# A helical minibinder at the surface of ComEA

The target was competence protein ComEA from Gammaproteobacteria, possibly a single domain of it: MKKTITAIATSLIFTFSIPAFAEPSTSHNKVNVNQATAEQLNESLSGVGPKIAMEIVNHRETHGPYKTMECLDEVKYVGSSLLEKNKDKISFK

The starting design was an 88-residue minibinder: SPEVEEELREIIRNGGPREFKRAVRRLFLAYIDYVTGEDEEERSEEDLEAARFFKEHLDELIEEAEQRGYEETLRLMRWMQRNLERLQ

The site was mostly helical. Target P50 and M54 offered a nonpolar surface among the charged side chains of target E39, K51, E55 and E61. The binder met it with helix 2 (including R25, F28, L29 and D33), the following loop (E38 and D39) and helix 4 (including L76, W79, R82 and N83). All structures and binding effects described here were computed, and none was checked by experiment.

Each round made one or more replacements in the reference, meaning the best design up to that point.

## Around target M54 and E61

Round 1 made the replacements L8→Y/L76→E. Binder L8, in helix 1, had no lasting contact with the target, while L76 in helix 4 lay against target M54. The pair was predicted to be helpful and became the reference. Y8 made no lasting contact either, and E76 still touched M54. Binder K21 and R25 gained salt bridges to target E61, although R25 packed less against target N58 and E61, and binder L29 traded target E55 for K51. The new bridges may explain the gain, but neither replacement was tested alone.

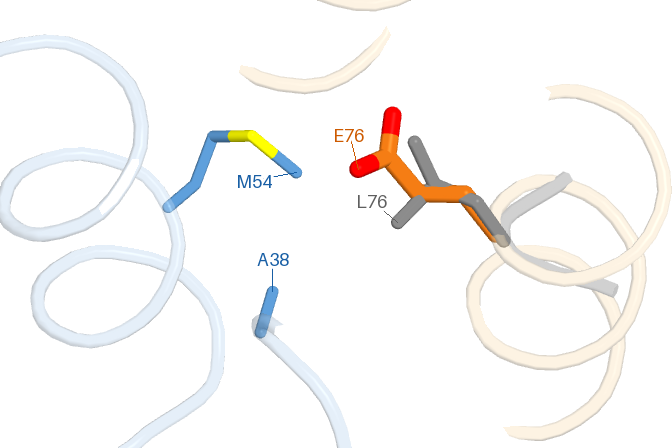
Binder L76→E beside target A38 and M54, with the old side chain gray, the new one orange and target residues blue. Here and below, any dashes link polar atoms that lie close in one sampled model; the discussion ignores those that don't recur across predictions.

Round 2 tried K21→Y in helix 2, where the lysine formed a salt bridge with target E61. The variant was predicted to bind more weakly and was set aside. The tyrosine only grazed target M54 and V57, the binder shifted, and its R25 also lost the bridge to E61. A neutral ring probably could not stand in for a positive charge facing this carboxylate.

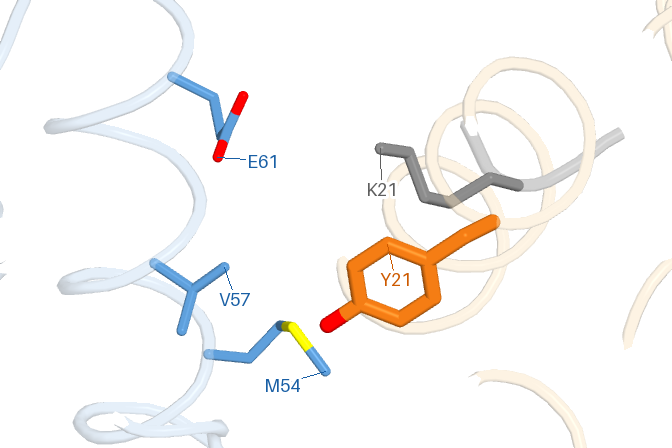
Binder K21→Y with target M54, V57 and E61.

Round 3 combined K21→M/E72→Q, changing the same bridging lysine and a helix 4 glutamate that sat near the like charge of target E61. The result was a large predicted loss. Neither new residue held a target contact, and binder R25 lost both its hydrogen bond to target N58 and its bridge to E61. Any relief of charge repulsion was apparently outweighed by damage to this polar network, though the two effects could not be separated.

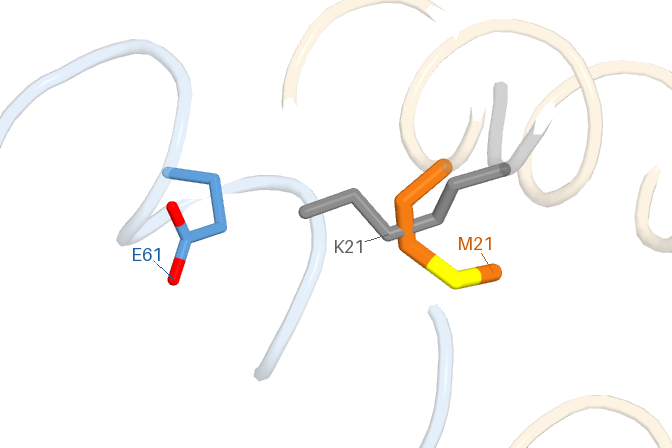
Binder K21→M with target E61.

In round 4, R9→L/E76→L changed a helix 1 arginine with no stable target contact and returned position 76, which touched target M54, to leucine. This was computed to be unfavorable. L76 still met M54, but binder K21 and R25 both lost their bridges to target E61. The mirror image of round 1 suggested that E76 helped position those bridges, although the accompanying R9→L left that uncertain.

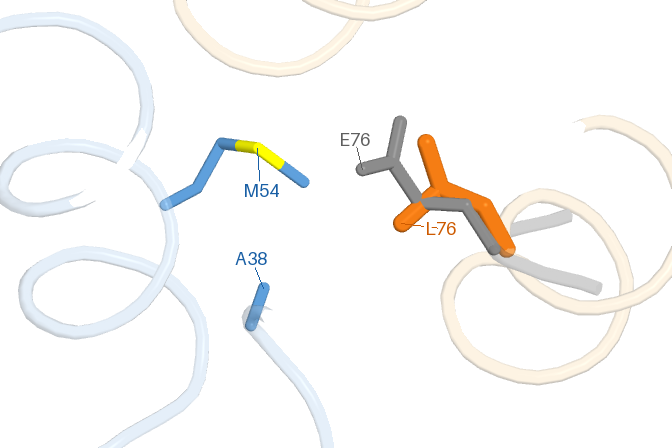
Binder E76→L with target A38 and M54.

## Helix 2 beside target K51

Round 5 introduced L29→M/R82→Y. Binder L29 rested against target K51 and M54, and R82 in helix 4 paired with target E39. The combination was predicted to be harmless but no better, so the reference stayed. M29 kept both contacts and also reached target E55, whereas Y82 found no steady partner. Binder D39 picked up interactions with target K51 and Y77. Methionine plausibly did the same nonpolar job as leucine.

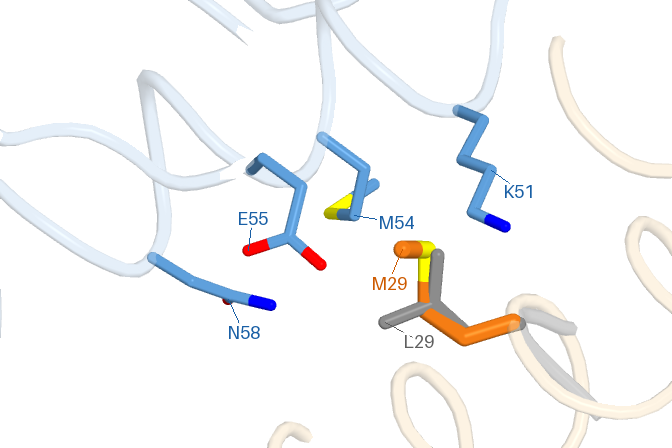
Binder L29→M with target K51, M54, E55 and N58.

Round 6 tested I32→V/E76→Y, at binder residues that touched target K51 and M54, respectively. Binding was predicted to be much weaker. The binder could not be placed on the target with confidence, so there were no reliable contacts to explain the result or to show which replacement mattered.

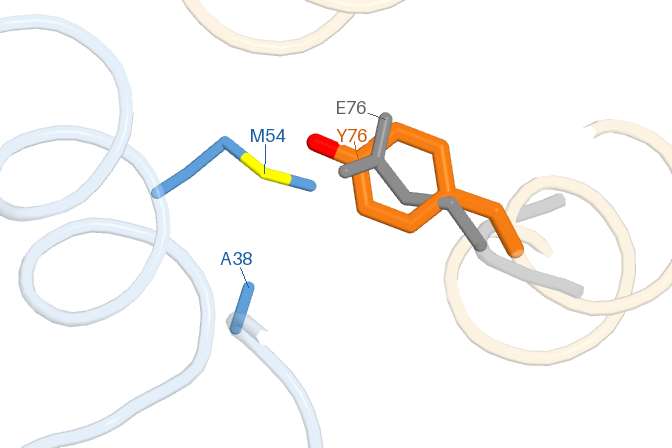
Binder E76→Y with target A38 and M54.

Round 7 made L29→K/D33→A, replacing the leucine that lay against target K51 and M54 and the aspartate that formed a salt bridge with K51. Together they were computed to be strongly unfavorable. K29 formed a salt bridge with target E55 but gave up the leucine's packing, and A33 had no lasting contact. Binder E38 came to lie against K51. One new ion pair seemingly could not repay the combined loss of nonpolar packing and an existing bridge.

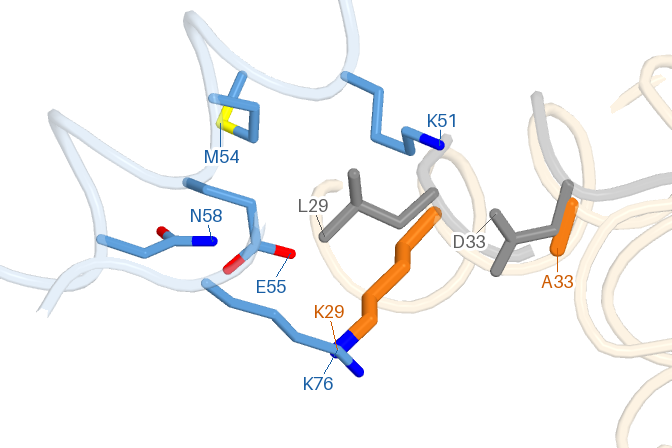
Binder L29→K/D33→A with target K51, M54, E55, N58 and K76.

## Across target P50, M54 and N58

Round 8 made the single replacement N83→V in helix 4, where the asparagine sat against target P50. It brought a predicted gain, and V83 joined Y8 and E76 in the reference. Valine kept the P50 contact, while binder I32 ceased to touch target K51. The benefit probably came from better matched chemistry. A proline ring offers hydrocarbon and no hydrogen bond partner, so a small nonpolar side chain can cover it without the cost of stripping water from an amide.

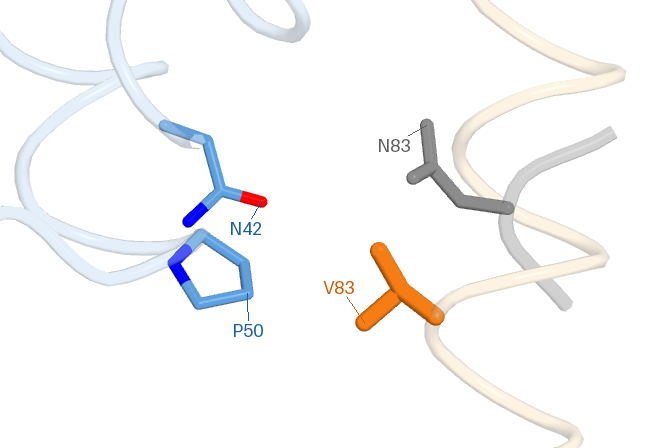
Binder N83→V with target N42 and P50.

Round 9 turned to F28→M in helix 2, whose aromatic ring spanned target P50 and M54. The replacement was predicted to be harmful. M28 touched only M54, and the binder moved. Its R25 lost hold of target M54 and N58, and its E76 left M54, while binder M80 and D33 gained packing against target M54 and K51, respectively. The broad, rigid ring may have set the binder's position in a way that a flexible chain could not.

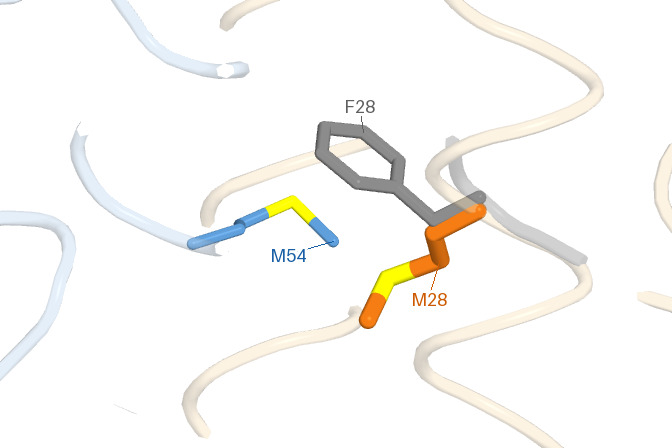
Binder F28→M with target M54, the old binder overlaid on the new pose.

Round 10 paired R25→Q/W79→F. Binder R25 touched target M54, hydrogen-bonded to N58 and bridged to E61, while binder W79 covered target A38, E39, N42, P50 and M54. A predicted loss followed. Q25 lay against M54 and N58 and offered E61 a hydrogen bond in place of the salt bridge, and F79 kept the same neighbors as tryptophan. The missing charge, the smaller ring or both could have been responsible, despite added packing from binder L29, I32 and M80.

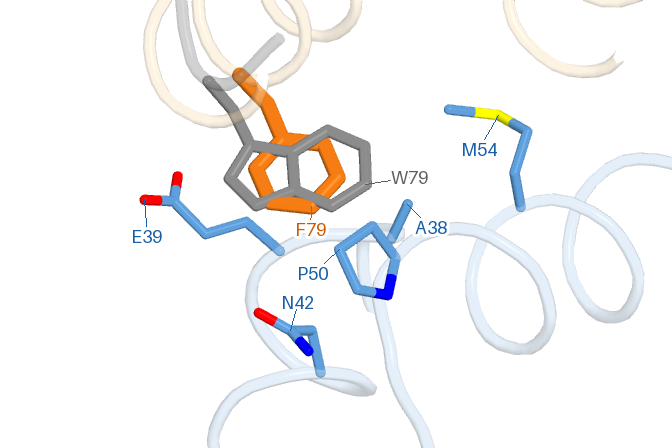
Binder W79→F with target A38, E39, N42, P50 and M54.

Round 11 changed that arginine alone, with R25→G at the position facing target M54, N58 and E61. This design was predicted to bind far more weakly. Glycine only brushed M54 and N58, and the pose changed, with binder E76 leaving M54 to hydrogen-bond to the backbone of target A38. Arginine likely mattered for both its long aliphatic stem and its charged tip. Glycine may also have loosened helix 2.

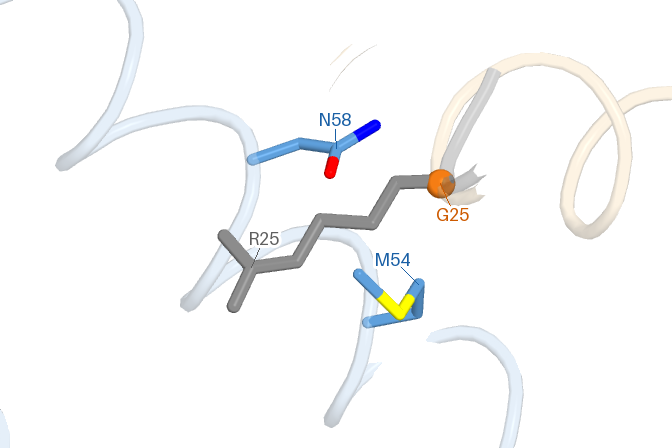
Binder R25→G with target M54 and N58, the old binder overlaid on the new pose.

## The binder loop and the helices facing the target

Round 12 tried K21→R/D39→T. Binder K21 paired with target E61. Binder D39, which had bridged to target K76 in the starting design, by now bridged to target K51 and hydrogen-bonded to target Y77. Predicted binding was essentially unchanged, and the reference stood. R21 preserved the E61 bridge, while T39 made only glancing contact with K51 and Y77. Either positive residue seemed to serve at position 21, and the loop aspartate appeared dispensable.

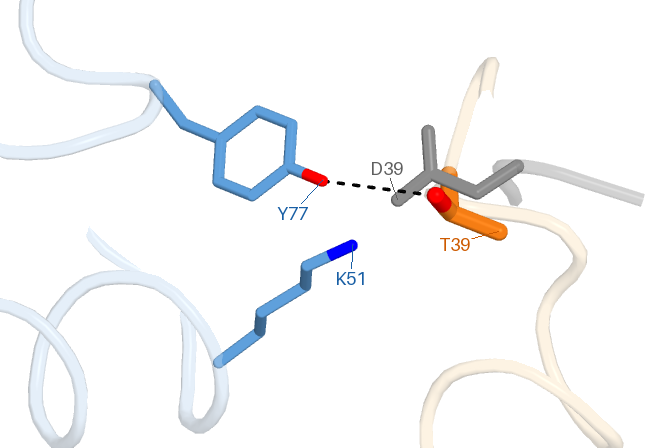
Binder D39→T with target K51 and Y77, the old binder overlaid on the new pose.

In round 13, F28→S/E76→R replaced the ring over target P50 and M54 and the glutamate beside M54. The pair was computed to be unfavorable. S28 scarcely reached M54, whereas R76 kept that contact and added a salt bridge to target E61. Binder R25 and L29 also rearranged their packing. Loss of the ring was a plausible cause, in line with round 9, but the arginine's own effect remained unknown.

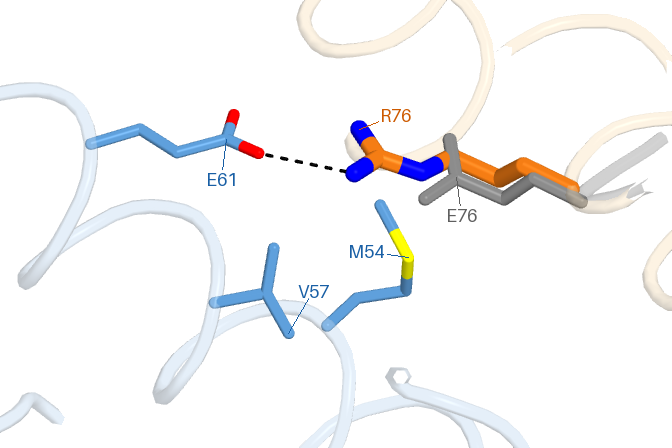
Binder E76→R with target M54, V57 and E61.

Round 14 reversed a loop charge with D39→K, at the binder aspartate that engaged target K51 and Y77. The reversal was predicted to be harmless, with no gain to carry forward. K39 still hydrogen-bonded to Y77 but sat near the positive charges of target K51 and K76. Loop flexibility and screening by water may have softened the repulsion, which would also fit the tolerance for threonine.

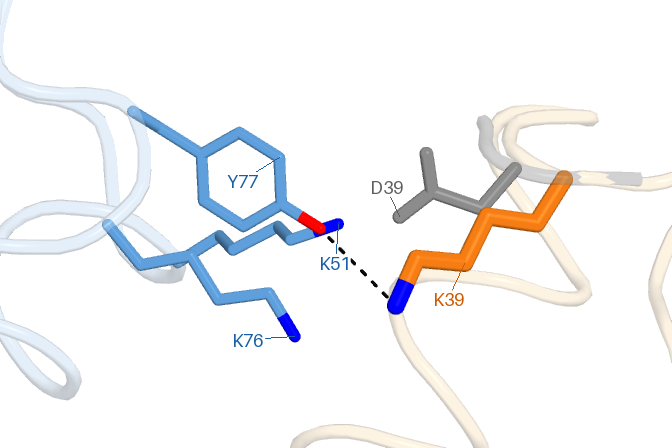
Binder D39→K with target K51, K76 and Y77.

## Charged residues on the binder's flanks and outer face

Round 15 made R82→L in helix 4, where the arginine formed a salt bridge with target E39. The computed effect was neutral, and the replacement was not kept. L82 had no persistent target contact. As in round 5, the bridge appeared to add little, perhaps because water solvated the two charges about as well as they satisfied each other.

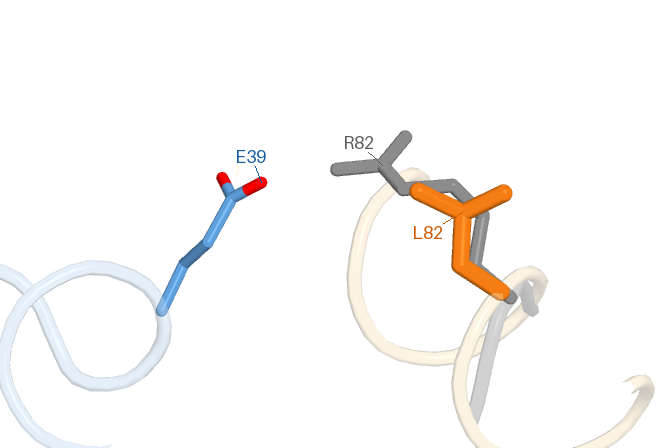
Binder R82→L with target E39.

Round 16 introduced E7→R/D59→E in binder helices 1 and 3, where neither original residue had a steady target partner. The variant was predicted to bind about as well as the reference, which was retained. The new side chains likewise stayed out of contact, the simplest explanation for the lack of change.

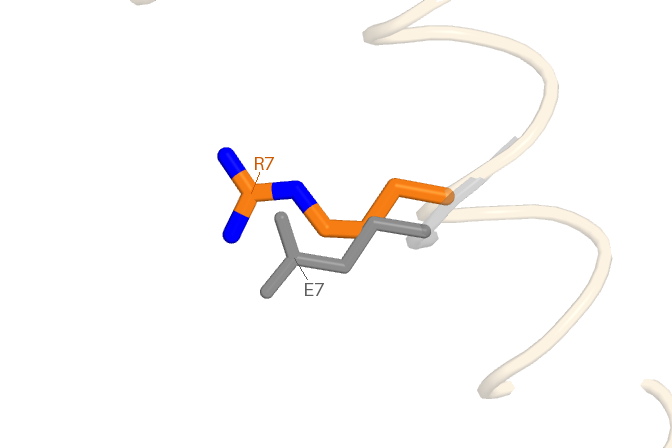
Binder E7→R, with no target residue near enough to be drawn.

Round 17 placed E38→P in the binder loop, at a glutamate that bridged to target K51. There was no clear predicted gain or loss. Proline made no lasting target contact, and binder I32 regained its contact with K51. The loop seemed able to accept a more constrained backbone, and binder D33 and D39 may have given that lysine enough negative charge already.

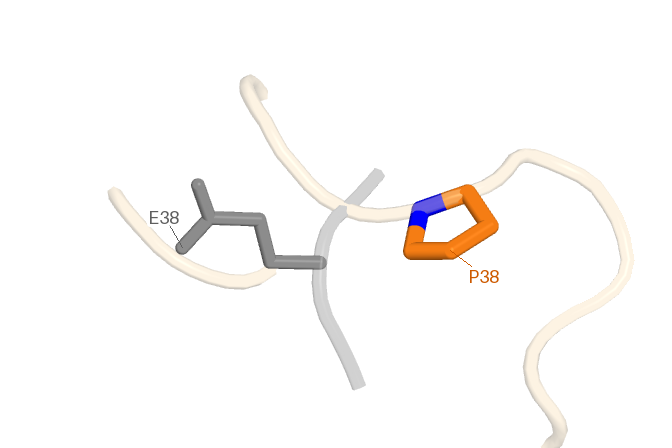
Binder E38→P, the old binder overlaid on the new pose, with no target residue near enough to be drawn.

Round 18 shortened the same partner of target K51 with E38→D. This was computed to be neutral, so glutamate stayed. Aspartate maintained the salt bridge, suggesting that the exact reach of the acid mattered little here.

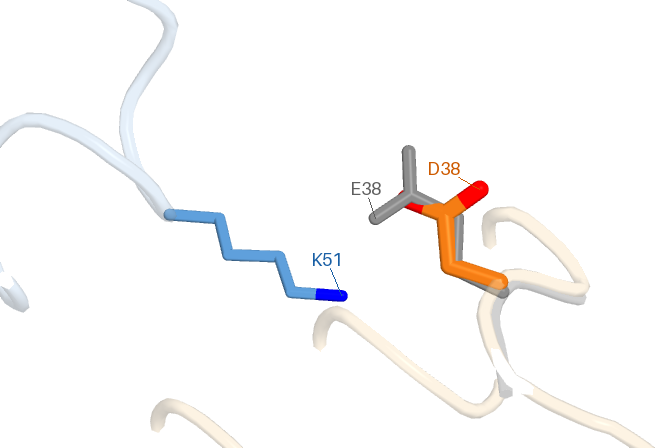
Binder E38→D with target K51.

Round 19 combined E38→K/R82→K, at binder residues that bridged to target K51 and E39, respectively. The replacements were predicted to be harmless and left the reference in place. K38 had no steady contact, while K82 kept the bridge to E39. Together with the earlier variants, this suggested that neither position depended on a particular side chain.

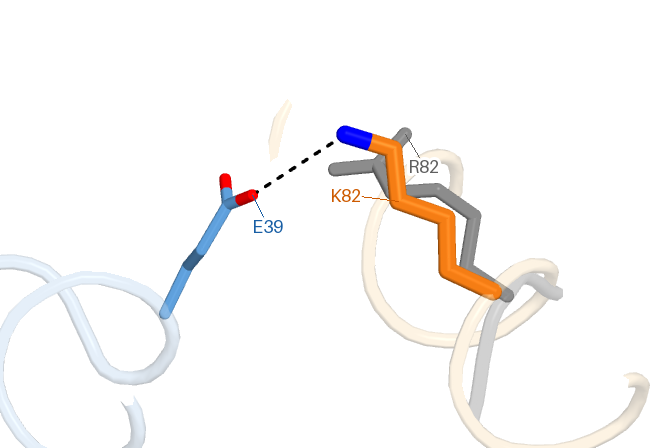
Binder R82→K with target E39.

## The interface as a whole

The best design overall came from round 8 and carried L8→Y/L76→E/N83→V. It was predicted to bind more tightly than the starting design, and its interface was modeled with confidence.

Its sequence was: SPEVEEEYREIIRNGGPREFKRAVRRLFLAYIDYVTGEDEEERSEEDLEAARFFKEHLDELIEEAEQRGYEETLREMRWMQRVLERLQ

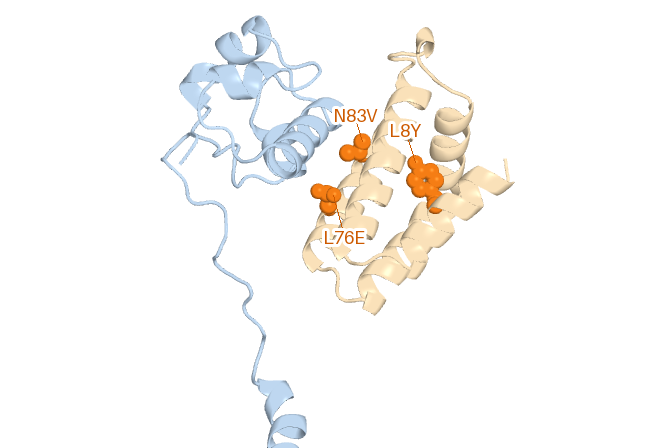
The whole final complex, with the target pale blue, the binder pale orange and the side chains that differ from the start shown as orange spheres.

The predictions favored a binder that covered target P50 and M54 with nonpolar side chains: an aromatic ring at binder position 28, leucine or methionine at 29, and valine rather than asparagine at 83. Binder W79 spread across this patch and its neighbors, although its own contribution was never isolated. Beside the patch, the models preferred positive charge facing target E61, with lysine or arginine at binder position 21 and arginine at 25, which also reached target M54 and N58. Glutamate at binder position 76 and aspartate at 33, the latter facing target K51, were supported only by paired replacements.

The changes to avoid, by these predictions, were removing the ring at binder position 28, removing the positive charge at 21 or 25, and giving up the packing at 29 together with the bridge at 33. The pair I32→V/E76→Y was also strongly disfavored. Binder positions 38, 39 and 82 accepted varied chemistry despite their salt bridges, so the predictions favored preserving the nonpolar cover and the charges facing target E61 over keeping every ion pair.